The starting design is a 126-residue nanobody (VHH) directed at the ICEBs1 excisionase from Bacillota. It sits on the target mainly through CDR2, with support from CDR1 and CDR3. All structures and binding effects described here are computed predictions, not measurements.

Target sequence: MSRDRKIVNIDRKEDELSQITMLNAKDVQKILQVSQAKAYEIIRSLNMELKEKGFYVLQGKINKDYFEERFYGKG

Starting design: QVQLQESGGGLVQAGGSLRLSCAASERISSFKTMGWFRQGPGKEREFAAAIIIDFGVPYYADSVKGRFTISRDNDKNTVYLQMNSLKPDDTAVYYCAAARRTIPGGNQTVSDFDYWGQGTQVTVSS

Residues are numbered sequentially along each chain, not by an antibody scheme. In the binder's CDR2, Ile52 rests against target Phe71, Asp54 forms a salt bridge with target Arg70, and Phe55 lies across target Ser45, Leu46, Arg70 and Phe71. Binder Val57 meets target Ile42, while binder Tyr59 lies along target Leu32, Gln33 and Val34 and hydrogen bonds to the backbone of that leucine. From CDR1, Lys32 hydrogen bonds to the backbone of target Arg70. In CDR3, Thr102 hydrogen bonds to the backbone of target Phe71 and touches both Phe71 and Tyr72, and Pro104 sits against target Leu32. Each trial is compared with the parent sequence, the best design up to that point.

Predicted affinity for the target following Tyr59Phe, with the starting design as reference, decreases. Phenylalanine keeps the ring that lies along target Leu32, Gln33 and Val34, but lacks the hydroxyl needed to hydrogen bond to the Leu32 backbone. The variant cannot be placed reliably on the target, so its contacts are unknown, but the result suggests that the ring alone is not enough.

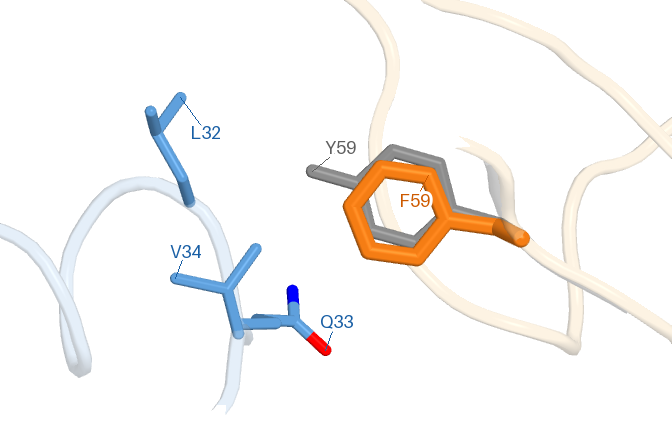
Tyr59Phe is laid onto the parent's pose, with the old side chain in gray, the new one in orange, and target Leu32, Gln33 and Val34 in blue. Throughout, dashed lines are the polar contacts of just the one model drawn; only those that persist from model to model count as bonds in the text.

With Tyr59Ile, the binder appears in the model to bind the target less tightly. Isoleucine is hydrophobic but shorter and branched, and offers target Leu32 to Val34 neither a flat ring nor a hydroxyl. No dependable pose emerges to show which loss matters more.

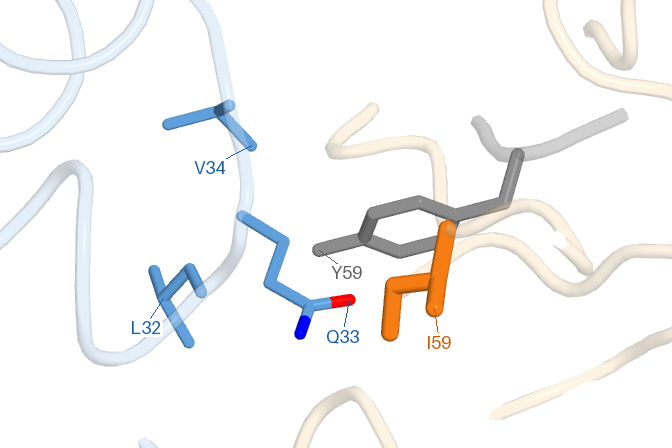
Tyr59Ile is shown beside target Leu32, Gln33 and Val34.

The Val57Lys form of the binder is predicted to grip the target less tightly. Valine makes a nonpolar contact with target Ile42, whereas lysine brings a long, flexible chain ending in a positive charge. That charge is probably unwelcome beside a hydrophobic side chain, although the variant's placement is too uncertain to confirm it.

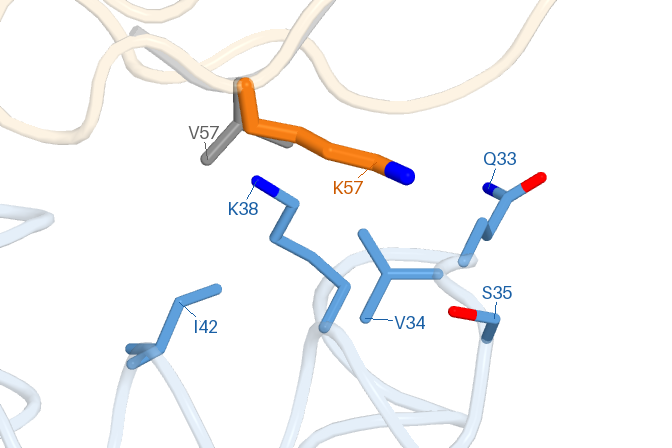
Val57Lys is overlaid on the parent's pose near target Gln33, Val34, Ser35, Lys38 and Ile42.

Introduce Tyr59Met and what you get is a decline in computed binding. Methionine can adapt to a nonpolar surface, but it cannot donate tyrosine's hydrogen bond to the backbone of target Leu32, which may be part of the cost. The variant has no well-defined pose, and the starting design remains the parent sequence.

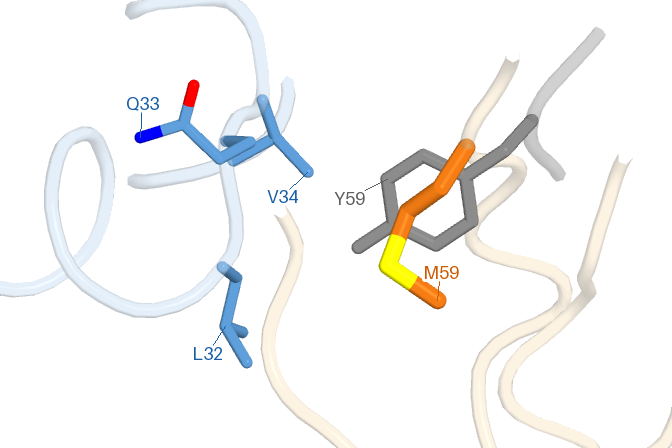
Tyr59Met is shown with target Leu32, Gln33 and Val34.

Following Val57Ile, predicted affinity increases greatly relative to the parent sequence. Isoleucine keeps valine's contact with target Ile42 and, being one carbon larger, also reaches target Phe71. Binder Phe55 loses its contact with target Ser45, but fuller packing between the two hydrophobic target residues seems to outweigh that. Val57Ile is carried forward into the parent sequence.

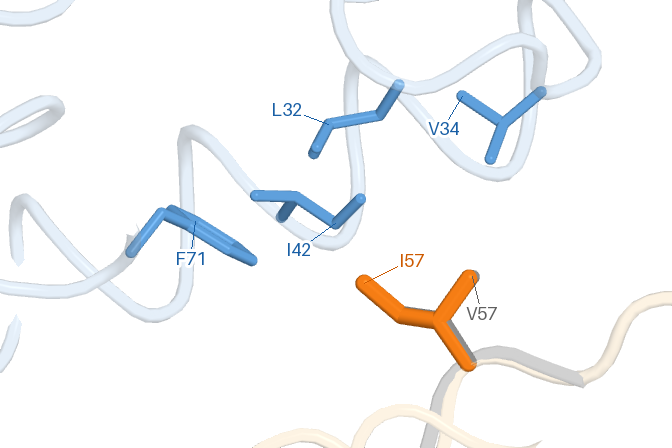
Val57Ile is shown among target Leu32, Val34, Ile42 and Phe71.

With Phe55Asp, the binder is expected to bind far less tightly. In the parent sequence, the ring covers target Leu46, Arg70 and Phe71. Aspartate could in principle pair with the arginine, but no trustworthy pose supports that. More likely, a small charged group is a poor replacement for a broad nonpolar surface against leucine and phenylalanine.

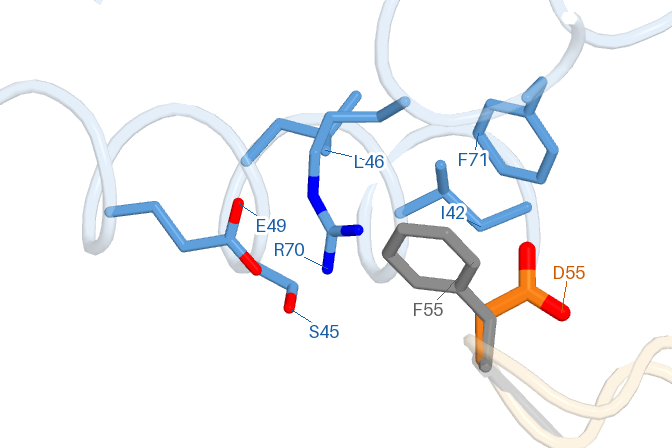
Phe55Asp is laid onto the parent's pose with target Ile42, Ser45, Leu46, Glu49, Arg70 and Phe71.

The Tyr59Gly form has a much weaker predicted grip on the target. Glycine removes the whole side chain that engages target Leu32, Gln33 and Val34, and it may also loosen the binder's backbone. Where this variant would sit is unresolved.

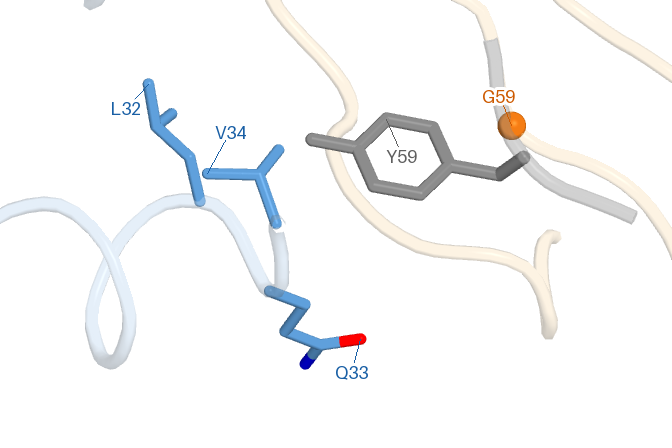
Tyr59Gly is shown next to target Leu32, Gln33 and Val34.

Introduce Asp54Leu and the result is a large improvement in predicted binding. The salt bridge to target Arg70 gives way to packing against both Arg70 and Phe71. Elsewhere, binder Lys32 gains a hydrogen bond to the backbone of target Gly73, and binder Phe55 regains target Ser45 while leaving Arg70. A salt bridge near solvent often yields little, because both charges must shed water to form it, and leucine plausibly gains more by covering the arginine's aliphatic stem and the neighboring ring. Asp54Leu joins Val57Ile in the parent sequence.

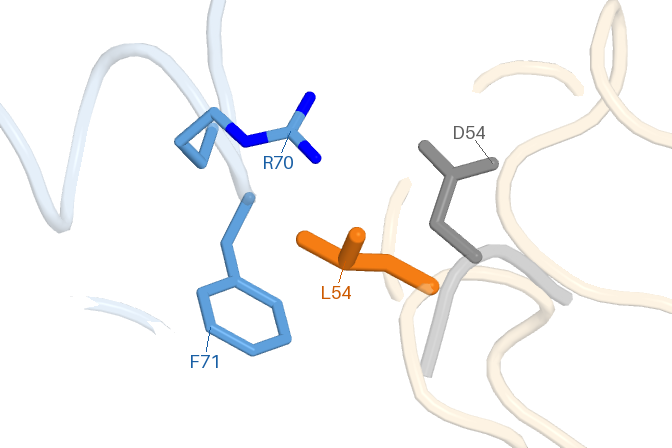
Asp54Leu is shown against target Arg70 and Phe71.

Computed affinity following Gly105Asn falls sharply against this new parent sequence. The CDR3 glycine only grazes target Leu32 and Gln33, and asparagine merely brushes Gln33, but binder Tyr59 loses its contact with target Val34. A side chain here may crowd the region or alter a loop shape that depends on glycine, disturbing the tyrosine indirectly.

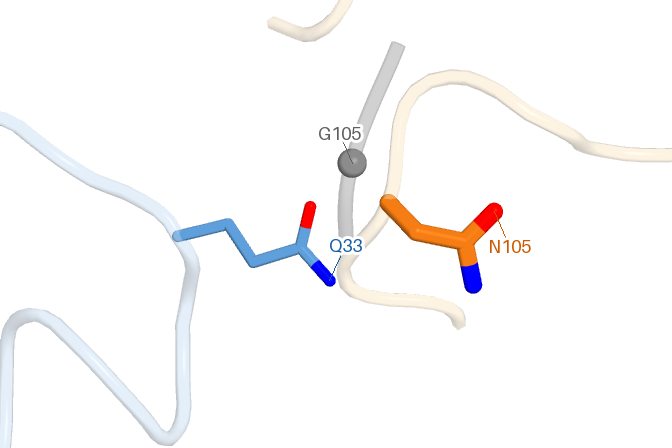
Gly105Asn is shown beside target Gln33.

With Tyr59Asn, the modelled binder appears to hold the target much less tightly. Asparagine makes no consistent contact with the target, so both the packing along target Leu32 to Val34 and the backbone hydrogen bond are gone. Its amide can donate such a bond, but the side chain is probably too short to deliver it.

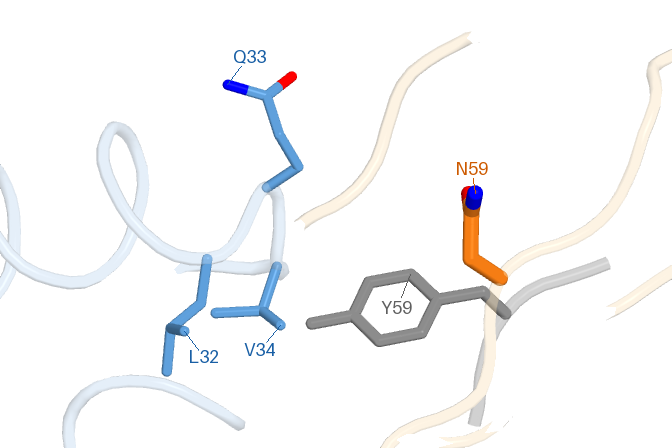
Tyr59Asn is shown with target Leu32, Gln33 and Val34.

The Leu54Met form is predicted to grip the target far less tightly. Methionine touches target Arg70 and Phe71 just as leucine does, so the contacts do not explain the drop. One possibility is that its flexible, unbranched chain costs more to hold in place.

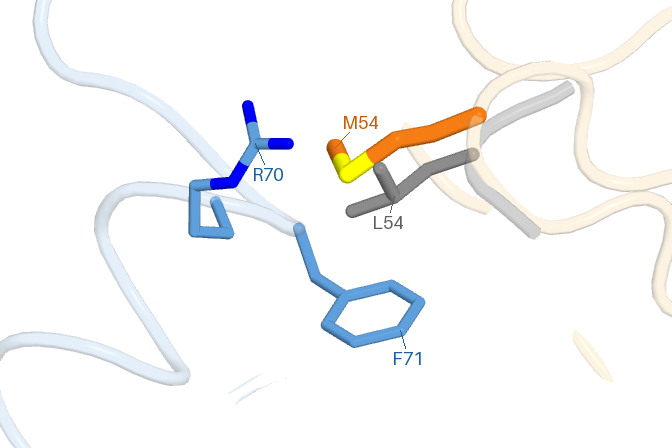
Leu54Met is shown alongside target Arg70 and Phe71.

Introduce Phe55Leu and what follows is a steep decline in computed binding. Phenylalanine spans target Ser45, Leu46 and Phe71, whereas leucine gives these up and meets only target Ile42. Hydrophobic character alone seems insufficient here, and the reach and flat face of the ring probably matter as well.

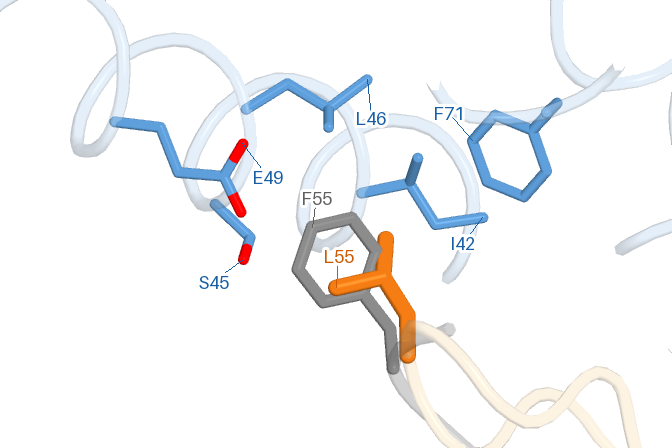
Phe55Leu is shown among target Ile42, Ser45, Leu46, Glu49 and Phe71.

Predicted affinity after Tyr59Gln, with the parent sequence as reference, decreases greatly. Glutamine carries a hydrogen bond donor farther out than asparagine does, but has no ring to lay along target Leu32, Gln33 and Val34. Its contacts cannot be assigned with confidence, though the outcome suggests that a flexible polar group cannot stand in for tyrosine.

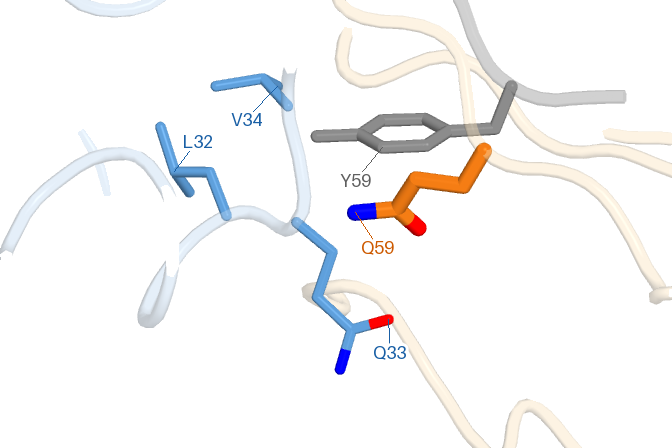
Tyr59Gln is shown near target Leu32, Gln33 and Val34.

With Leu54Pro, the binder is predicted to bind much less tightly. Proline keeps the contact with target Phe71 but loses target Arg70, which binder Phe55 picks up instead. That exchange apparently does not compensate, and proline's constrained backbone may also strain CDR2.

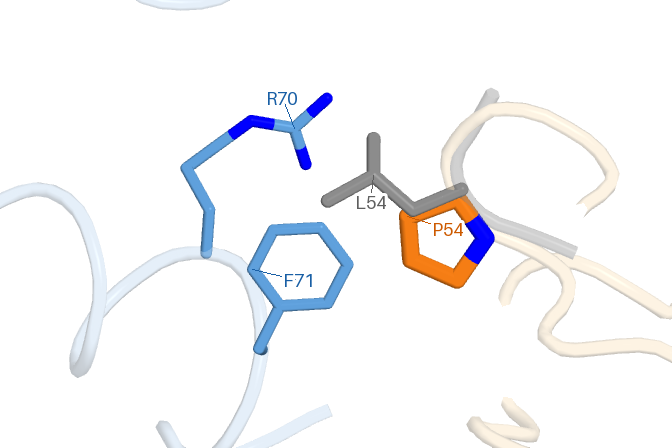
Leu54Pro is shown with target Arg70 and Phe71.

The Pro104Arg form holds the target far more weakly in the prediction. Proline rests on target Leu32 and probably helps set the shape of CDR3. Arginine would remove that constraint and put a large charged group by a nonpolar residue. Either could hurt, and the pose is too uncertain to separate them.

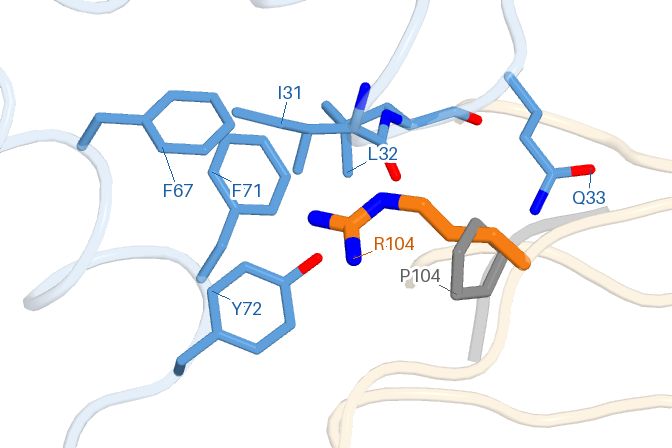
Pro104Arg is overlaid on the parent's pose with target Ile31, Leu32, Gln33, Phe67, Phe71 and Tyr72.

Introduce Leu54Thr and you get a decline in predicted binding, though a smaller one than with methionine or proline. Threonine still touches target Arg70 and Phe71 and adds a hydrogen bond to the Arg70 backbone, while binder Thr102 stops packing against target Phe71. The new bond seems not to repay that loss and the smaller nonpolar surface.

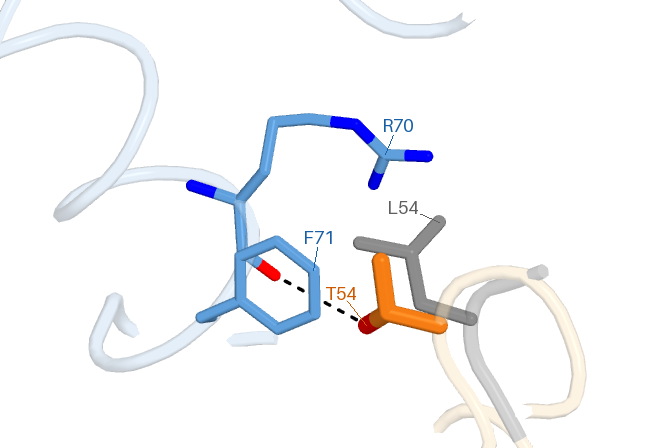
Leu54Thr is shown beside target Arg70 and Phe71.

Following Gly105His, modelled affinity drops far below that of the parent sequence. Where glycine lightly touches target Leu32 and Gln33, histidine only skims Gln33, and binder Tyr59 comes away from both Gln33 and Val34 of the target. As with asparagine, added bulk appears to gain nothing locally while unsettling the tyrosine.

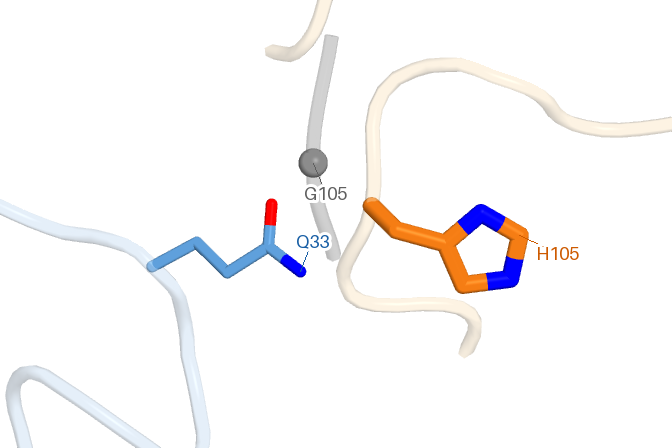
Gly105His is shown next to target Gln33.

With Tyr59Met, now made in the parent sequence carrying Asp54Leu+Val57Ile, the binder is expected to bind far less tightly. Again no reliable pose shows methionine replacing tyrosine's hydrogen bond and packing at target Leu32 to Val34. The changes around target Phe71 do not appear to make this part of the interface dispensable.

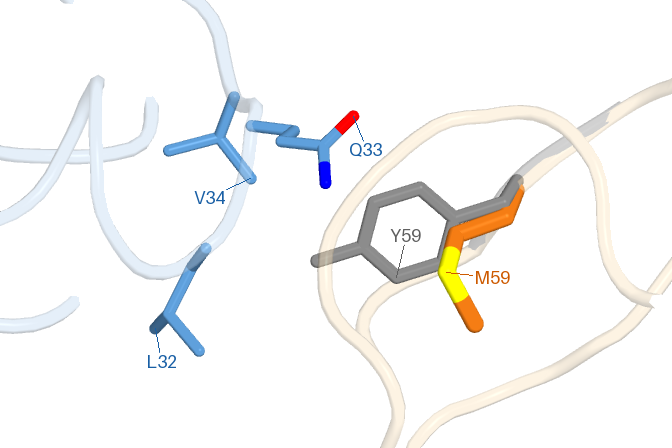
Tyr59Met is laid onto the parent's pose beside target Leu32, Gln33 and Val34.

The best design overall is Asp54Leu+Val57Ile. It is predicted to bind far better than the starting design, and its interface is modelled with confidence.

Final design: QVQLQESGGGLVQAGGSLRLSCAASERISSFKTMGWFRQGPGKEREFAAAIIILFGIPYYADSVKGRFTISRDNDKNTVYLQMNSLKPDDTAVYYCAAARRTIPGGNQTVSDFDYWGQGTQVTVSS

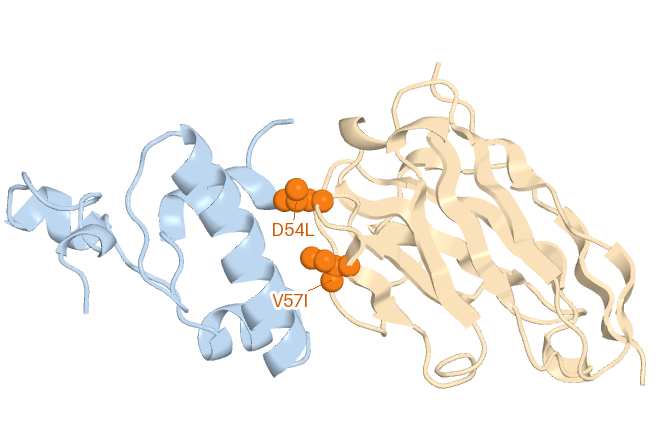
The whole final complex is shown with the target in pale blue, the binder in pale orange, and the side chains from Asp54Leu+Val57Ile as orange spheres.

The predictions favor a binder that covers the largely nonpolar helical surface around target Phe71 with closely fitting hydrophobic side chains. Binder Ile52, Leu54, Phe55 and Ile57 all converge on that ring, and each has a part to play in covering it. Among the residues tried, position 54 does best with leucine against target Arg70 and Phe71, ahead of a salt-bridging aspartate, a hydrogen-bonding threonine, methionine or proline. Position 55 favors an aromatic ring reaching target Ser45 and Leu46, and position 57 an isoleucine bridging target Ile42 and Phe71.

Along target Leu32 to Val34, the predictions favor tyrosine at binder position 59 over every replacement tried, probably because it supplies both a ring and a hydrogen bond to the target backbone. Nearby in CDR3, they favor keeping Pro104 and leaving position 105 as glycine. Binder Lys32 and Thr102 add hydrogen bonds to the backbone of target Gly73 and Phe71 respectively, though they, like Ile52, are untested by mutation. The changes to avoid are those that put charge at the nonpolar contacts of binder positions 55, 57 and 104, remove the ring at 55, take the ring or hydroxyl from 59, or add bulk at 105.